Client: The target is an antibiotic biosynthesis monooxygenase from Streptomyces. Its site mixes arginines and glutamates with aromatic rings on strands and nonpolar side chains nearby. How does an antibody Fv cover the greasy parts while accommodating both kinds of charge?

The target sequence: MTGDHRVLTLMWEARAPEGRGPDLLEWTRTRATELPDGPSAPLRTELFQAPQDRVLCLTWWRPEDGPDLPELPEPPPELITRAVHRWRFESVEVLAGT

The starting Fv: VH: QVQLQQSGAELVRPGTSVKISCKASGYDIIKYFLGWVKQRPGHGLEWIGDILLVNGYTNYNEKFKGKATLTADTSSSTAYMQLSSLTSEDSAVYFCATRIEYNVYWGQGTTLTVSS VL: DIQMTQSSSSFSVSLGDRTTITCKASEDIFIFVAWFQQKPGNAPRLLISGASNLATGVPSRFSGSGSGKDYTLSITSLQTEDVATYYCQQDFTDAKTFGGGTKLEIK

Folding the sequences together gives this model.
């Protein structure tokens, strides 16, 4: 359904220096494990790696969790080559697989 | 809160160098990239490059390599751009800007006039 | 280098109308696009990031959309303070390329 009960997805995407993508992924994994647990945990957290030493972290949150959602921090300076990309999305529809 | 304060207008002669400053306040400047943008009259915006202040890591537009040199002084929270071998084509307004989370903050601009 | 093309350099619209400004990338930029507004004598102002994310303090009459190579900025109920030049910017690559700008005028 749409409206004020929609799940929010936070996008966090960073790019490491050449060859440092695995280090950035490990750092990001650690930060993701530090997100709230139990009733305050995100609905889902996924980590991705992509070409050119990029890491993507997506977190999904219940509508009642906002508006001050936990954010992943800025990476250590040696692990980034440009500003972190941060965007928020409303989850409109989940199409289930079998 | 977040403020970027640039140095004042410059009138300089061709063939010289100039150093433009951008002093940041209201955030932890050392952990964010700070970028520079050129705008000539009748031309759009051109991205020059950016710098991560804490370690001096830089990205440059290839067009501006050899023309612009980005540096920073973390103790004074100030980023610098030096422009060398000035010509009339370097006459422009120069902005500093930084992305902090979901927003971009801009300095007020520094007008550079290169005149014989 | 990714080229960003804004096909209209300027155009005139009536107060209260809806208008759109388009931007085309030479390669897929995967929604890594921002829109900026600049009024004469001022620094640019962020309106939209990530193709559709409205920046804090930007009126809701501004919106963005697009994917792949094709992106739009929409302004509904155009007001006099919307007279400005509008720039798109890709930040998919480290070389953050701007479009050429589209100047919006009131007829």
């Amino acid at each position: 359904m749409t409206g004020d009960h929609r799940v929010l997805t936070l996008m966090w995407e960073a790019r490491a220096p050449e060859g440092r993508g695995p280090d950035l992924l490990e750092w990001t994994r650690t930060r993701a494990t530090e997100l709230p647990d139990g009733p305050s945990a995100p609905l889902r957290t996924e980590l991705f790696q992509a070409p050119q030493d990029r890491v993507l972290c997506l977190t999904w949150w219940r509508p009642e969790d906002g508006p001050d959602l936990p954010e992943l921090p800025e990476p250590p300076p040696e692990l980034i080559t440009r500003a972190v990309h941060r965007w928020r999305f409303e989850s409109v529809e989940v199409l289930a697989g079998t | 809160q977040v403020q970027l304060q640039q140095s004042g207008a410059e009138l300089v002669r061709p063939g010289t160098s100039v150093k433009i400053s951008c002093k940041a306040s209201g955030y932890d400047i050392i952990k964010y990239f700070l970028g520079w943008v050129k705008q000539r009259p009748g031309h759009g915006l051109e991205w020059i490059g950016d710098i991560l202040l804490v370690n001096g890591y830089t990205n440059y537009n290839e067009k501006f390599k050899g023309k612009a040199t980005l540096t920073a002084d973390t103790s004074s929270s100030t980023a610098y751009m030096q422009l060398s071998s000035l010509t009339s084509e370097d006459s422009a307004v120069y902005f500093c800007a930084t992305r902090i989370e979901y927003n971009v903050y801009w300095g007020q601009g520094t007008t550079l006039t290169v005149s014989s | 280098d990714i080229q960003m093309t804004q096909s209209s350099s300027s155009f005139s619209v009536s107060l209260g109308d809806r208008t759109t400004i388009t931007c085309k990338a030479s390669e897929d930029i995967f929604i890594f696009v921002a829109w900026f507004q600049q009024k004469p004598g001022n620094a640019p102002r962020l309106l939209i990031s990530g193709a559709s994310n409205l920046a804090t303090g930007v009126p809701s009459r501004f919106s963005g959309s697009g994917s792949g190579k094709d992106y739009t900025l929409s302004i509904t109920s155009l007001q006099t303070e919307d007279v400005a030049t509008y720039y798109c910017q890709q930040d998919f690559t480290d070389a953050k390329t701007f479009g050429g700008g589209t100047k919006l005028e009131i007829k």

Consultant: Every structure and outcome here is computed rather than measured, with each effect judged by comparing predicted interfaces. Numbering runs sequentially along each chain and follows no antibody scheme.

At the start, heavy-chain Phe33, Leu52, Val54 and Tyr57 cover the target between Pro77 and Arg82, while heavy-chain Tyr102 and light-chain Phe32 lie against the strand bearing target Trp87. Each mutant is built on the best design so far, the incumbent, and compared with it.

Client: What happens with heavy-chain N59W/R99K plus light-chain I31W?

Consultant: That mutant is predicted to weaken binding greatly. In the incumbent, heavy-chain Asn59 hydrogen-bonds to the backbone of target Thr81, heavy-chain Arg99 grazes target Ala83 and Val84, and light-chain Ile31 brushes target Trp87. The mutant has no reliable placement, so its contacts are unknown. Bulky tryptophans may crowd the interface, but no single mutation can be blamed.

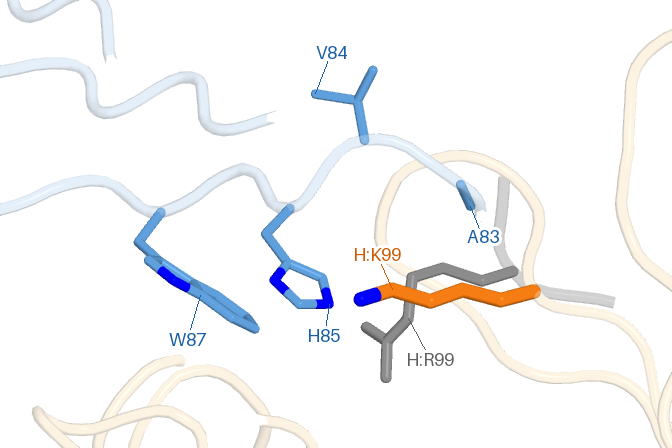
Heavy-chain R99K near target Ala83, Val84, His85 and Trp87, with the old side chain gray, the new one orange and target residues blue. Only one of the repeated predictions is pictured each time, with dashes for its possible hydrogen bonds; some don't hold up in repeat predictions, and the text doesn't count them.

Client: And heavy-chain R99S/Y102K with light-chain F32L?

Consultant: Predicted binding weakens sharply, and the starting design stays. Heavy-chain Tyr102, in CDR-H3, hydrogen-bonds to target Glu71 and lies against Arg86, Trp87 and Arg88. Light-chain Phe32 meets target Glu13, His85 and Trp87. Both rings go, along with heavy-chain Arg99, and no dependable complex emerges. Lost aromatic packing is a plausible cause, though the effects are entangled.

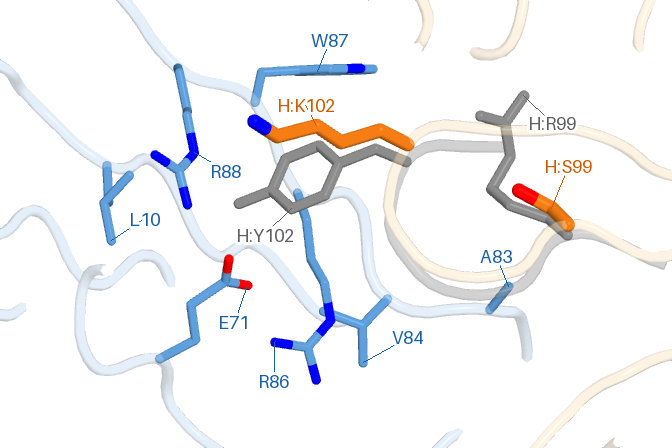
Heavy-chain R99S/Y102K with target residues including Glu71, Ala83, Arg86 and Trp87.

Client: What about light-chain I31L alone?

Consultant: It is predicted to leave binding about the same, so it is not kept. This CDR-L1 isoleucine only skims target Trp87, and leucine skims Trp87 and Phe89, while light-chain Asn53 gains packing against target Arg88. Exchanging similar nonpolar shapes at so loose a contact seems to matter little.

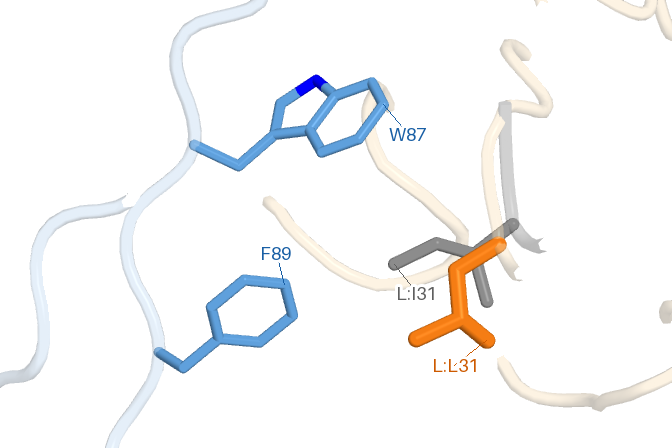
Light-chain I31L beside target Trp87 and Phe89.

Client: How does heavy-chain F33Y/Y57F/Y102L fare?

Consultant: A large weakening of binding is predicted. Heavy-chain Phe33 rests on target Ile80, Thr81 and Arg82, and heavy-chain Tyr57 on Thr81. The mutant adds a hydroxyl to the first ring, removes it from the second, and swaps heavy-chain Tyr102 for a side chain that cannot hydrogen-bond to target Glu71. Its position on the target is uncertain, as is each mutation's share.

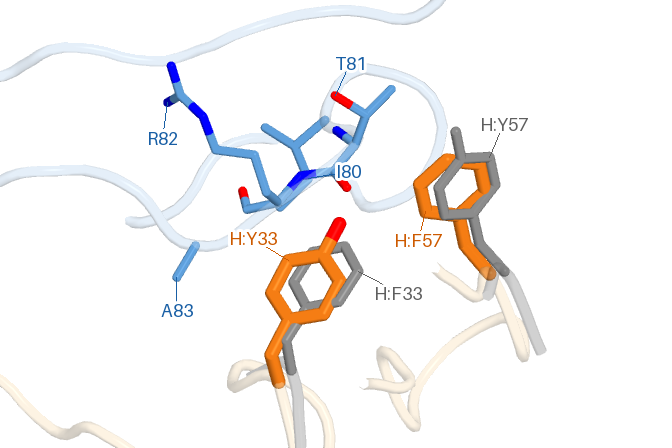
Heavy-chain F33Y/Y57F, laid onto the incumbent's pose, with target Ile80, Thr81, Arg82 and Ala83.

Client: What does heavy-chain Y102S do by itself?

Consultant: That alone is predicted to weaken binding severely, leaving no trustworthy bound arrangement. Serine keeps a hydroxyl, but is probably too short to reach target Glu71 and has no ring to lay along Arg86, Trp87 and Arg88.

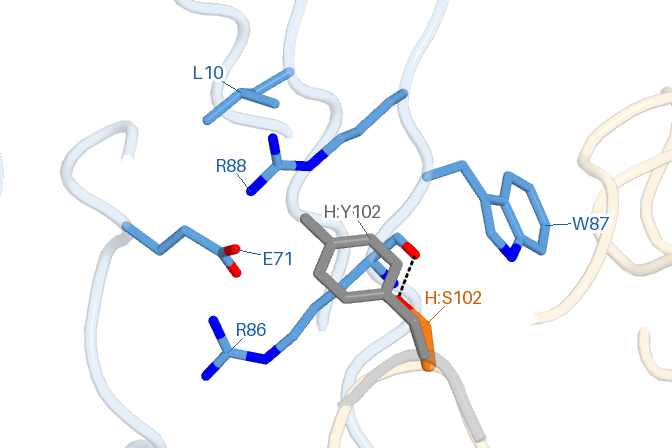
Heavy-chain Y102S with target Leu10, Glu71, Arg86, Trp87 and Arg88.

Client: And an acid there, heavy-chain Y102D?

Consultant: Binding is again predicted to weaken greatly, with no settled pose. Target Arg86 and Arg88 might seem to invite a negative charge, but aspartate gives up tyrosine's broad packing surface and could repel target Glu71. Taken with serine, this suggests that the position needs the ring and its reach.

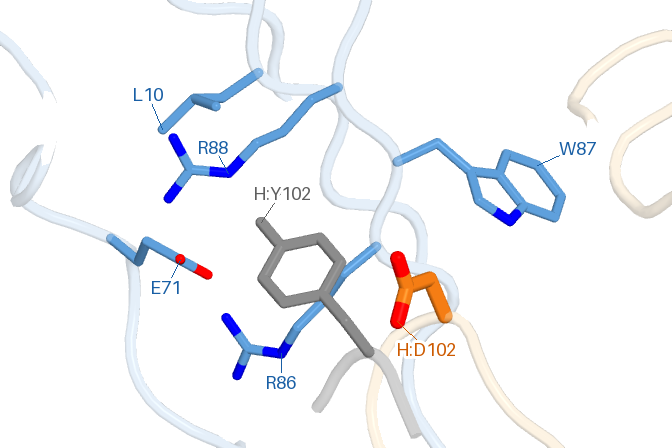
Heavy-chain Y102D amid target Leu10, Glu71, Arg86, Trp87 and Arg88.

Client: What of light-chain D94Y?

Consultant: This mutation is predicted to weaken binding by a wide margin, so the starting design remains the incumbent. Light-chain Asp94, in CDR-L3, forms a salt bridge with target Arg15. Tyrosine removes the charge and adds bulk. Either could explain the loss, since the mutant cannot be placed with confidence.

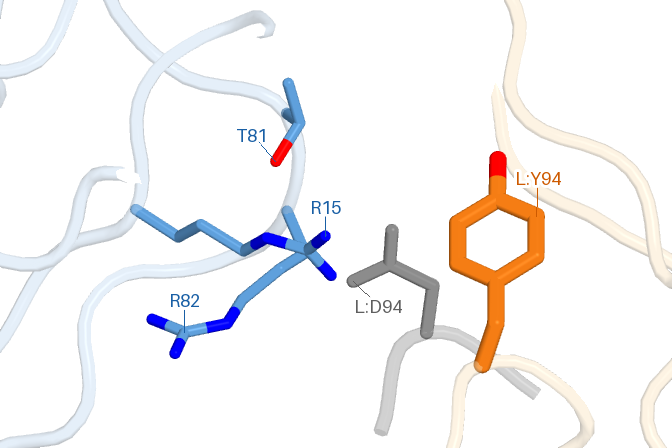
Light-chain D94Y, overlaid on the incumbent's pose, with target Arg15, Thr81 and Arg82.

Client: How about light-chain F30E?

Consultant: It is predicted to strengthen binding, and the mutant becomes the incumbent. The CDR-L1 phenylalanine has no consistent partner, whereas glutamate makes a salt bridge with target Arg54. Heavy-chain Arg99 also gains a hydrogen bond to the backbone of target Arg86. The likely benefit is that an idle ring becomes a charge complementary to its surroundings.

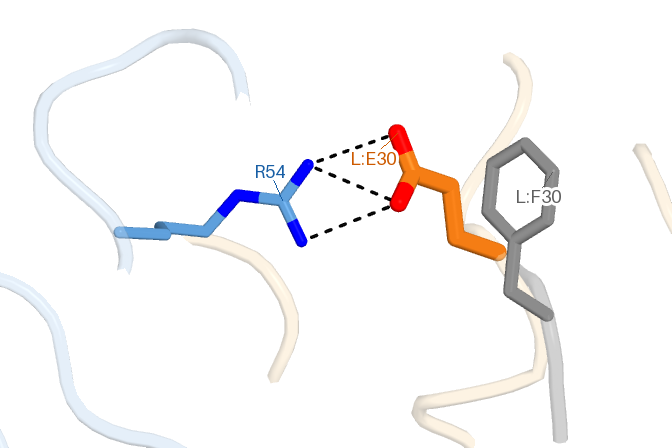
Light-chain F30E with target Arg54.

Client: On that background, what does heavy-chain N59T do?

Consultant: It weakens predicted binding and is dropped. The CDR-H2 asparagine hydrogen-bonds to the backbone of target Thr81, which threonine only grazes, probably because it is shorter. Heavy-chain Arg99 gains packing on target Ala83 but loses its bond to the Arg86 backbone, and the backbone hydrogen bond from light-chain Asp91 to target His85 also goes.

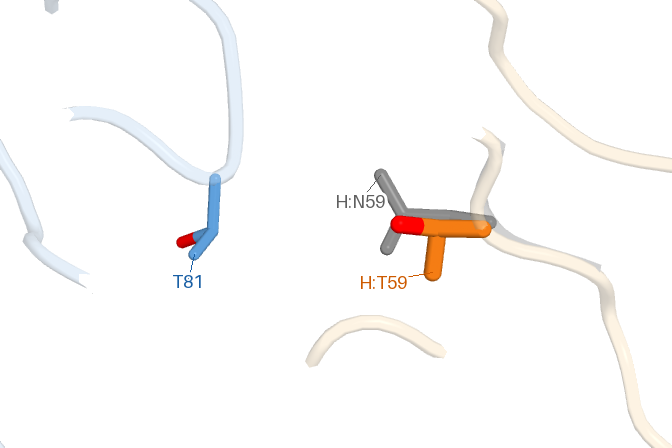
Heavy-chain N59T with target Thr81.

Client: And heavy-chain Y102G with light-chain D91I/T93S?

Consultant: Together they are predicted to weaken binding drastically. Glycine strips away the heavy-chain Tyr102 side chain. In the incumbent, light-chain Asp91 sits against target His85, and light-chain Thr93 lightly meets target Arg15 and Arg82; the new contacts cannot be read reliably. The single mutants suggest that losing tyrosine could suffice, though glycine is not isolated here.

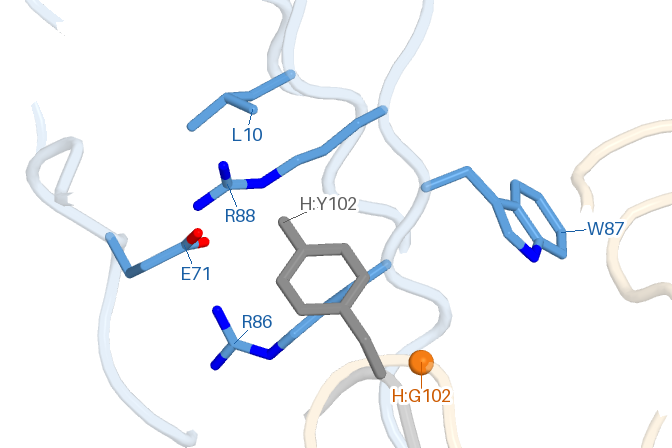
Heavy-chain Y102G, laid onto the incumbent's pose, with target Leu10, Glu71, Arg86, Trp87 and Arg88.

Client: What about heavy-chain Y32W/N59P with light-chain D91Q?

Consultant: Predicted binding is far weaker, and the incumbent holds. Heavy-chain Tyr32 leans on target Glu74, heavy-chain Asn59 bonds to target Thr81, and light-chain Asp91 adjoins target His85. Proline cannot donate a hydrogen bond, and the larger side chains may fit poorly, but with several mutations and no credible pose these remain guesses.

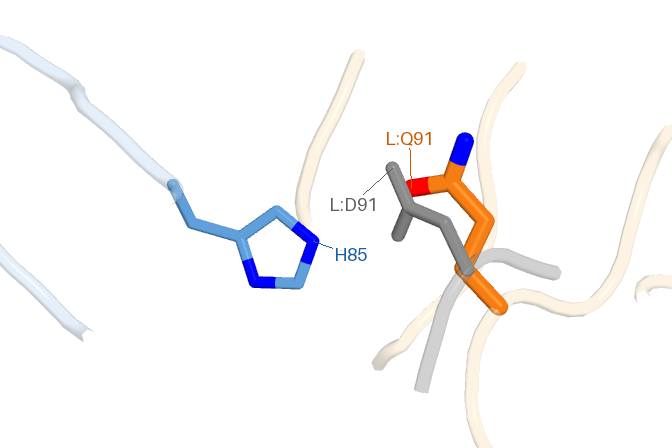
Light-chain D91Q, overlaid on the incumbent's pose, with target His85.

Client: What does light-chain T93D do?

Consultant: Binding is predicted to strengthen, so it joins light-chain F30E in the incumbent. Where threonine only brushes target Arg15 and Arg82, aspartate forms a salt bridge with Arg15. Neighbouring light-chain Phe92 also gains packing against target Gln52. Arginine's broad charged group can engage more than one carboxylate, which may explain why an acid suits the position beside light-chain Asp94.

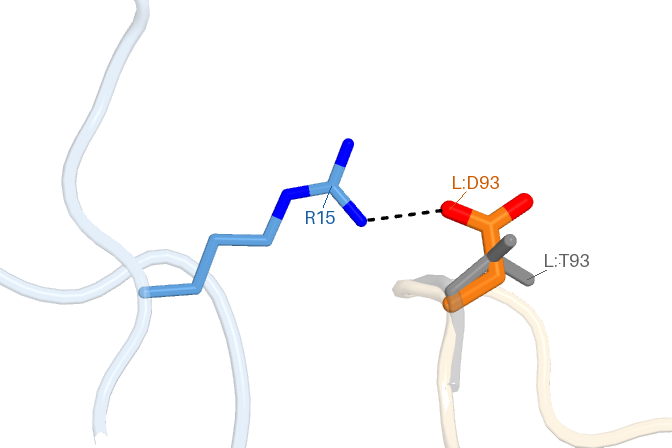
Light-chain T93D with target Arg15.

Client: And heavy-chain V54A/V104T with light-chain A95V?

Consultant: This combination is predicted to strengthen binding, and all three mutations are carried forward. Heavy-chain Ala54, in CDR-H2, rests against target Pro77, as valine does. Heavy-chain position 104 and light-chain position 95 have no lasting target contact before or after. The contacts do not explain the gain, and no one mutation can take the credit.

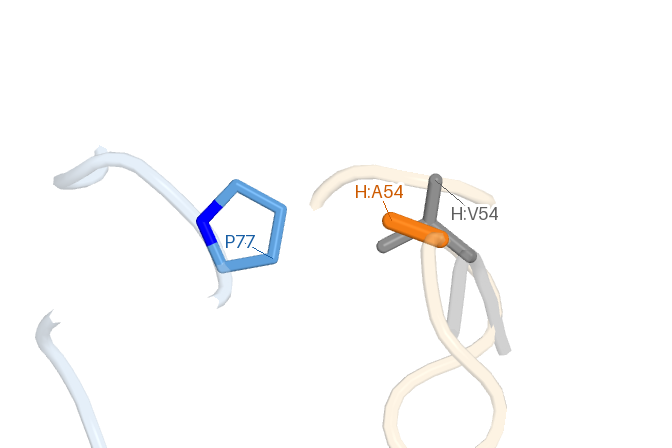
Heavy-chain V54A with target Pro77.

Client: How does heavy-chain N103D compare?

Consultant: Predicted binding is essentially unchanged, and the incumbent stays. Neither asparagine nor aspartate engages the target steadily from this CDR-H3 position, although heavy-chain Glu101 now lies near the like charge of target Glu74. An added acid without a partner appears to offer little.

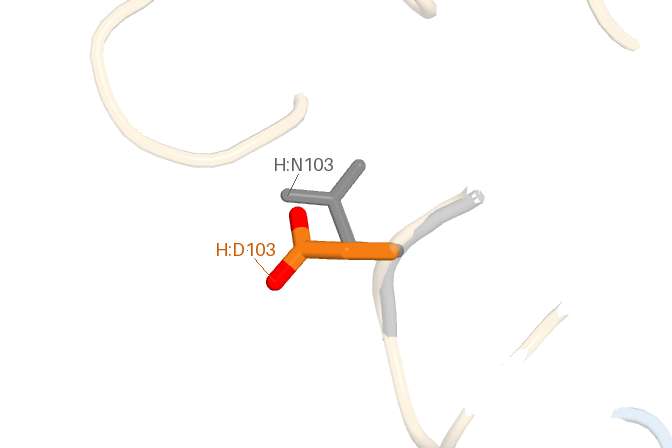
Heavy-chain N103D, with no target residue close enough to be drawn.

Client: And heavy-chain E101D?

Consultant: It is predicted neither to strengthen nor to weaken binding appreciably, so it is left out. The glutamate packs against target Arg86 but sits near target Glu71. Aspartate makes a salt bridge with Arg86, yet lies near target Glu74. The new attraction may be offset by lost packing while repulsion persists.

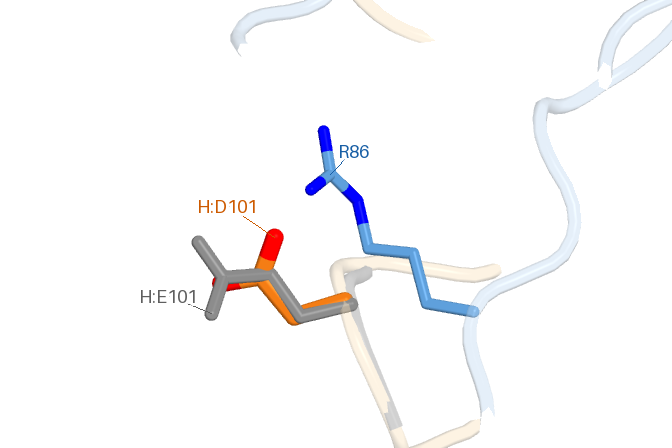
Heavy-chain E101D with target Arg86.

Client: What about heavy-chain L34M?

Consultant: Binding is predicted to stay level, and leucine is retained. Neither side chain makes steady contact with the target from this CDR-H1 position, consistent with a conservative swap having little effect.

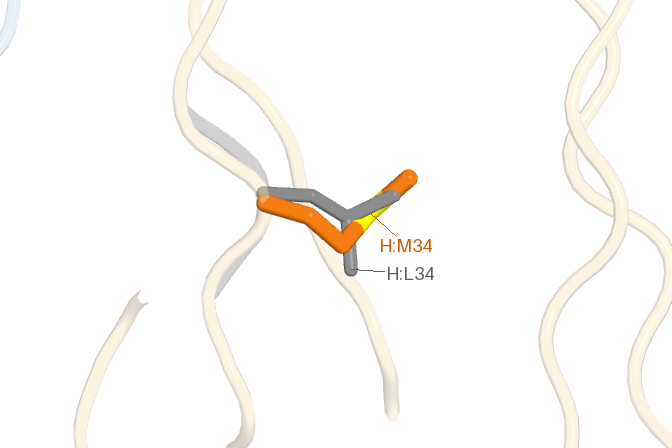
Heavy-chain L34M, with no target residue near enough to show.

Client: And heavy-chain I30T/L34M/R99H?

Consultant: Little change in binding is predicted, so the incumbent stands. Heavy-chain positions 30 and 34 have no regular target partner in either form. Histidine gives up the faint touch of heavy-chain Arg99 on target Arg86, while light-chain Ser49 gains packing against target Trp87. That heavy-chain arginine seems dispensable, at least in this combination.

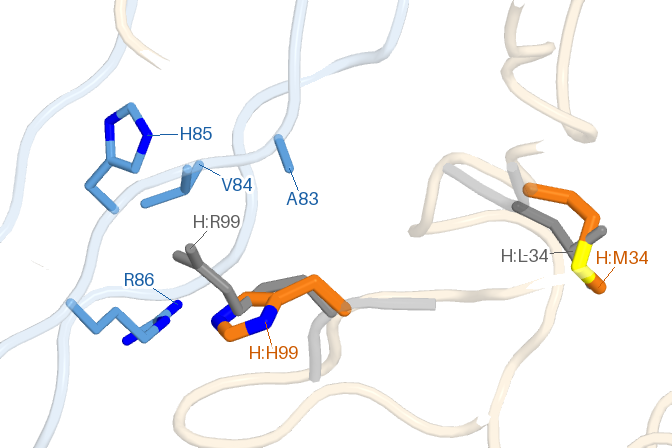
Heavy-chain L34M/R99H with target Ala83, Val84, His85 and Arg86.

Client: Which design is best overall?

Consultant: The one carrying heavy-chain V54A/V104T and light-chain F30E/T93D/A95V. It is predicted to bind far more strongly than the start, with a confidently modelled interface.

Its sequence: VH: QVQLQQSGAELVRPGTSVKISCKASGYDIIKYFLGWVKQRPGHGLEWIGDILLANGYTNYNEKFKGKATLTADTSSSTAYMQLSSLTSEDSAVYFCATRIEYNTYWGQGTTLTVSS VL: DIQMTQSSSSFSVSLGDRTTITCKASEDIEIFVAWFQQKPGNAPRLLISGASNLATGVPSRFSGSGSGKDYTLSITSLQTEDVATYYCQQDFDDVKTFGGGTKLEIK

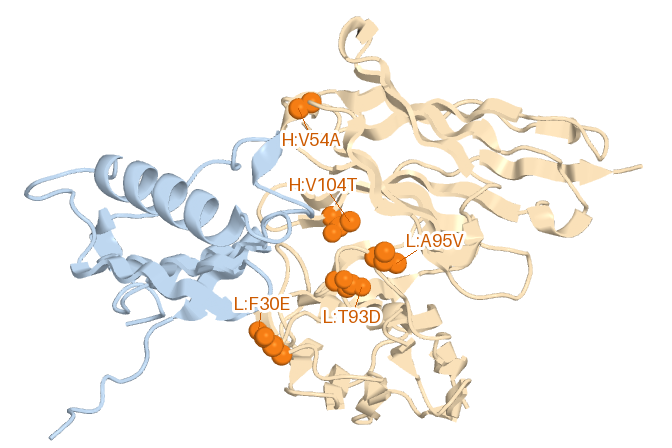
The whole final complex, with the target pale blue, the binder pale orange and side chains that differ from the start as orange spheres.

Client: So what does this target want from a binder?

Consultant: The predictions favor aromatic packing along the target strand from His85 to Arg88, with acids placed against nearby arginines. Keep heavy-chain Tyr102, whose ring covers that strand while it hydrogen-bonds to target Glu71. Use light-chain Asp93 and Asp94 for target Arg15, light-chain Glu30 for target Arg54, and heavy-chain Asn59 for the backbone of target Thr81.

Light-chain Phe32 on target His85 and Trp87, light-chain Asp91 on His85, and heavy-chain Phe33 on the target's Ile80 to Ala83 loop also support the modelled interface, though none is mutated alone. A small nonpolar side chain at heavy-chain position 54 appears sufficient against target Pro77.

The predictions argue against trading heavy-chain Tyr102 for a small or charged residue, shortening heavy-chain Asn59 to threonine, or replacing light-chain Asp94 with a bulky neutral ring. Little is expected from conservative swaps at the fringe, or from an acid that lacks a positive partner or sits beside target Glu71 or Glu74.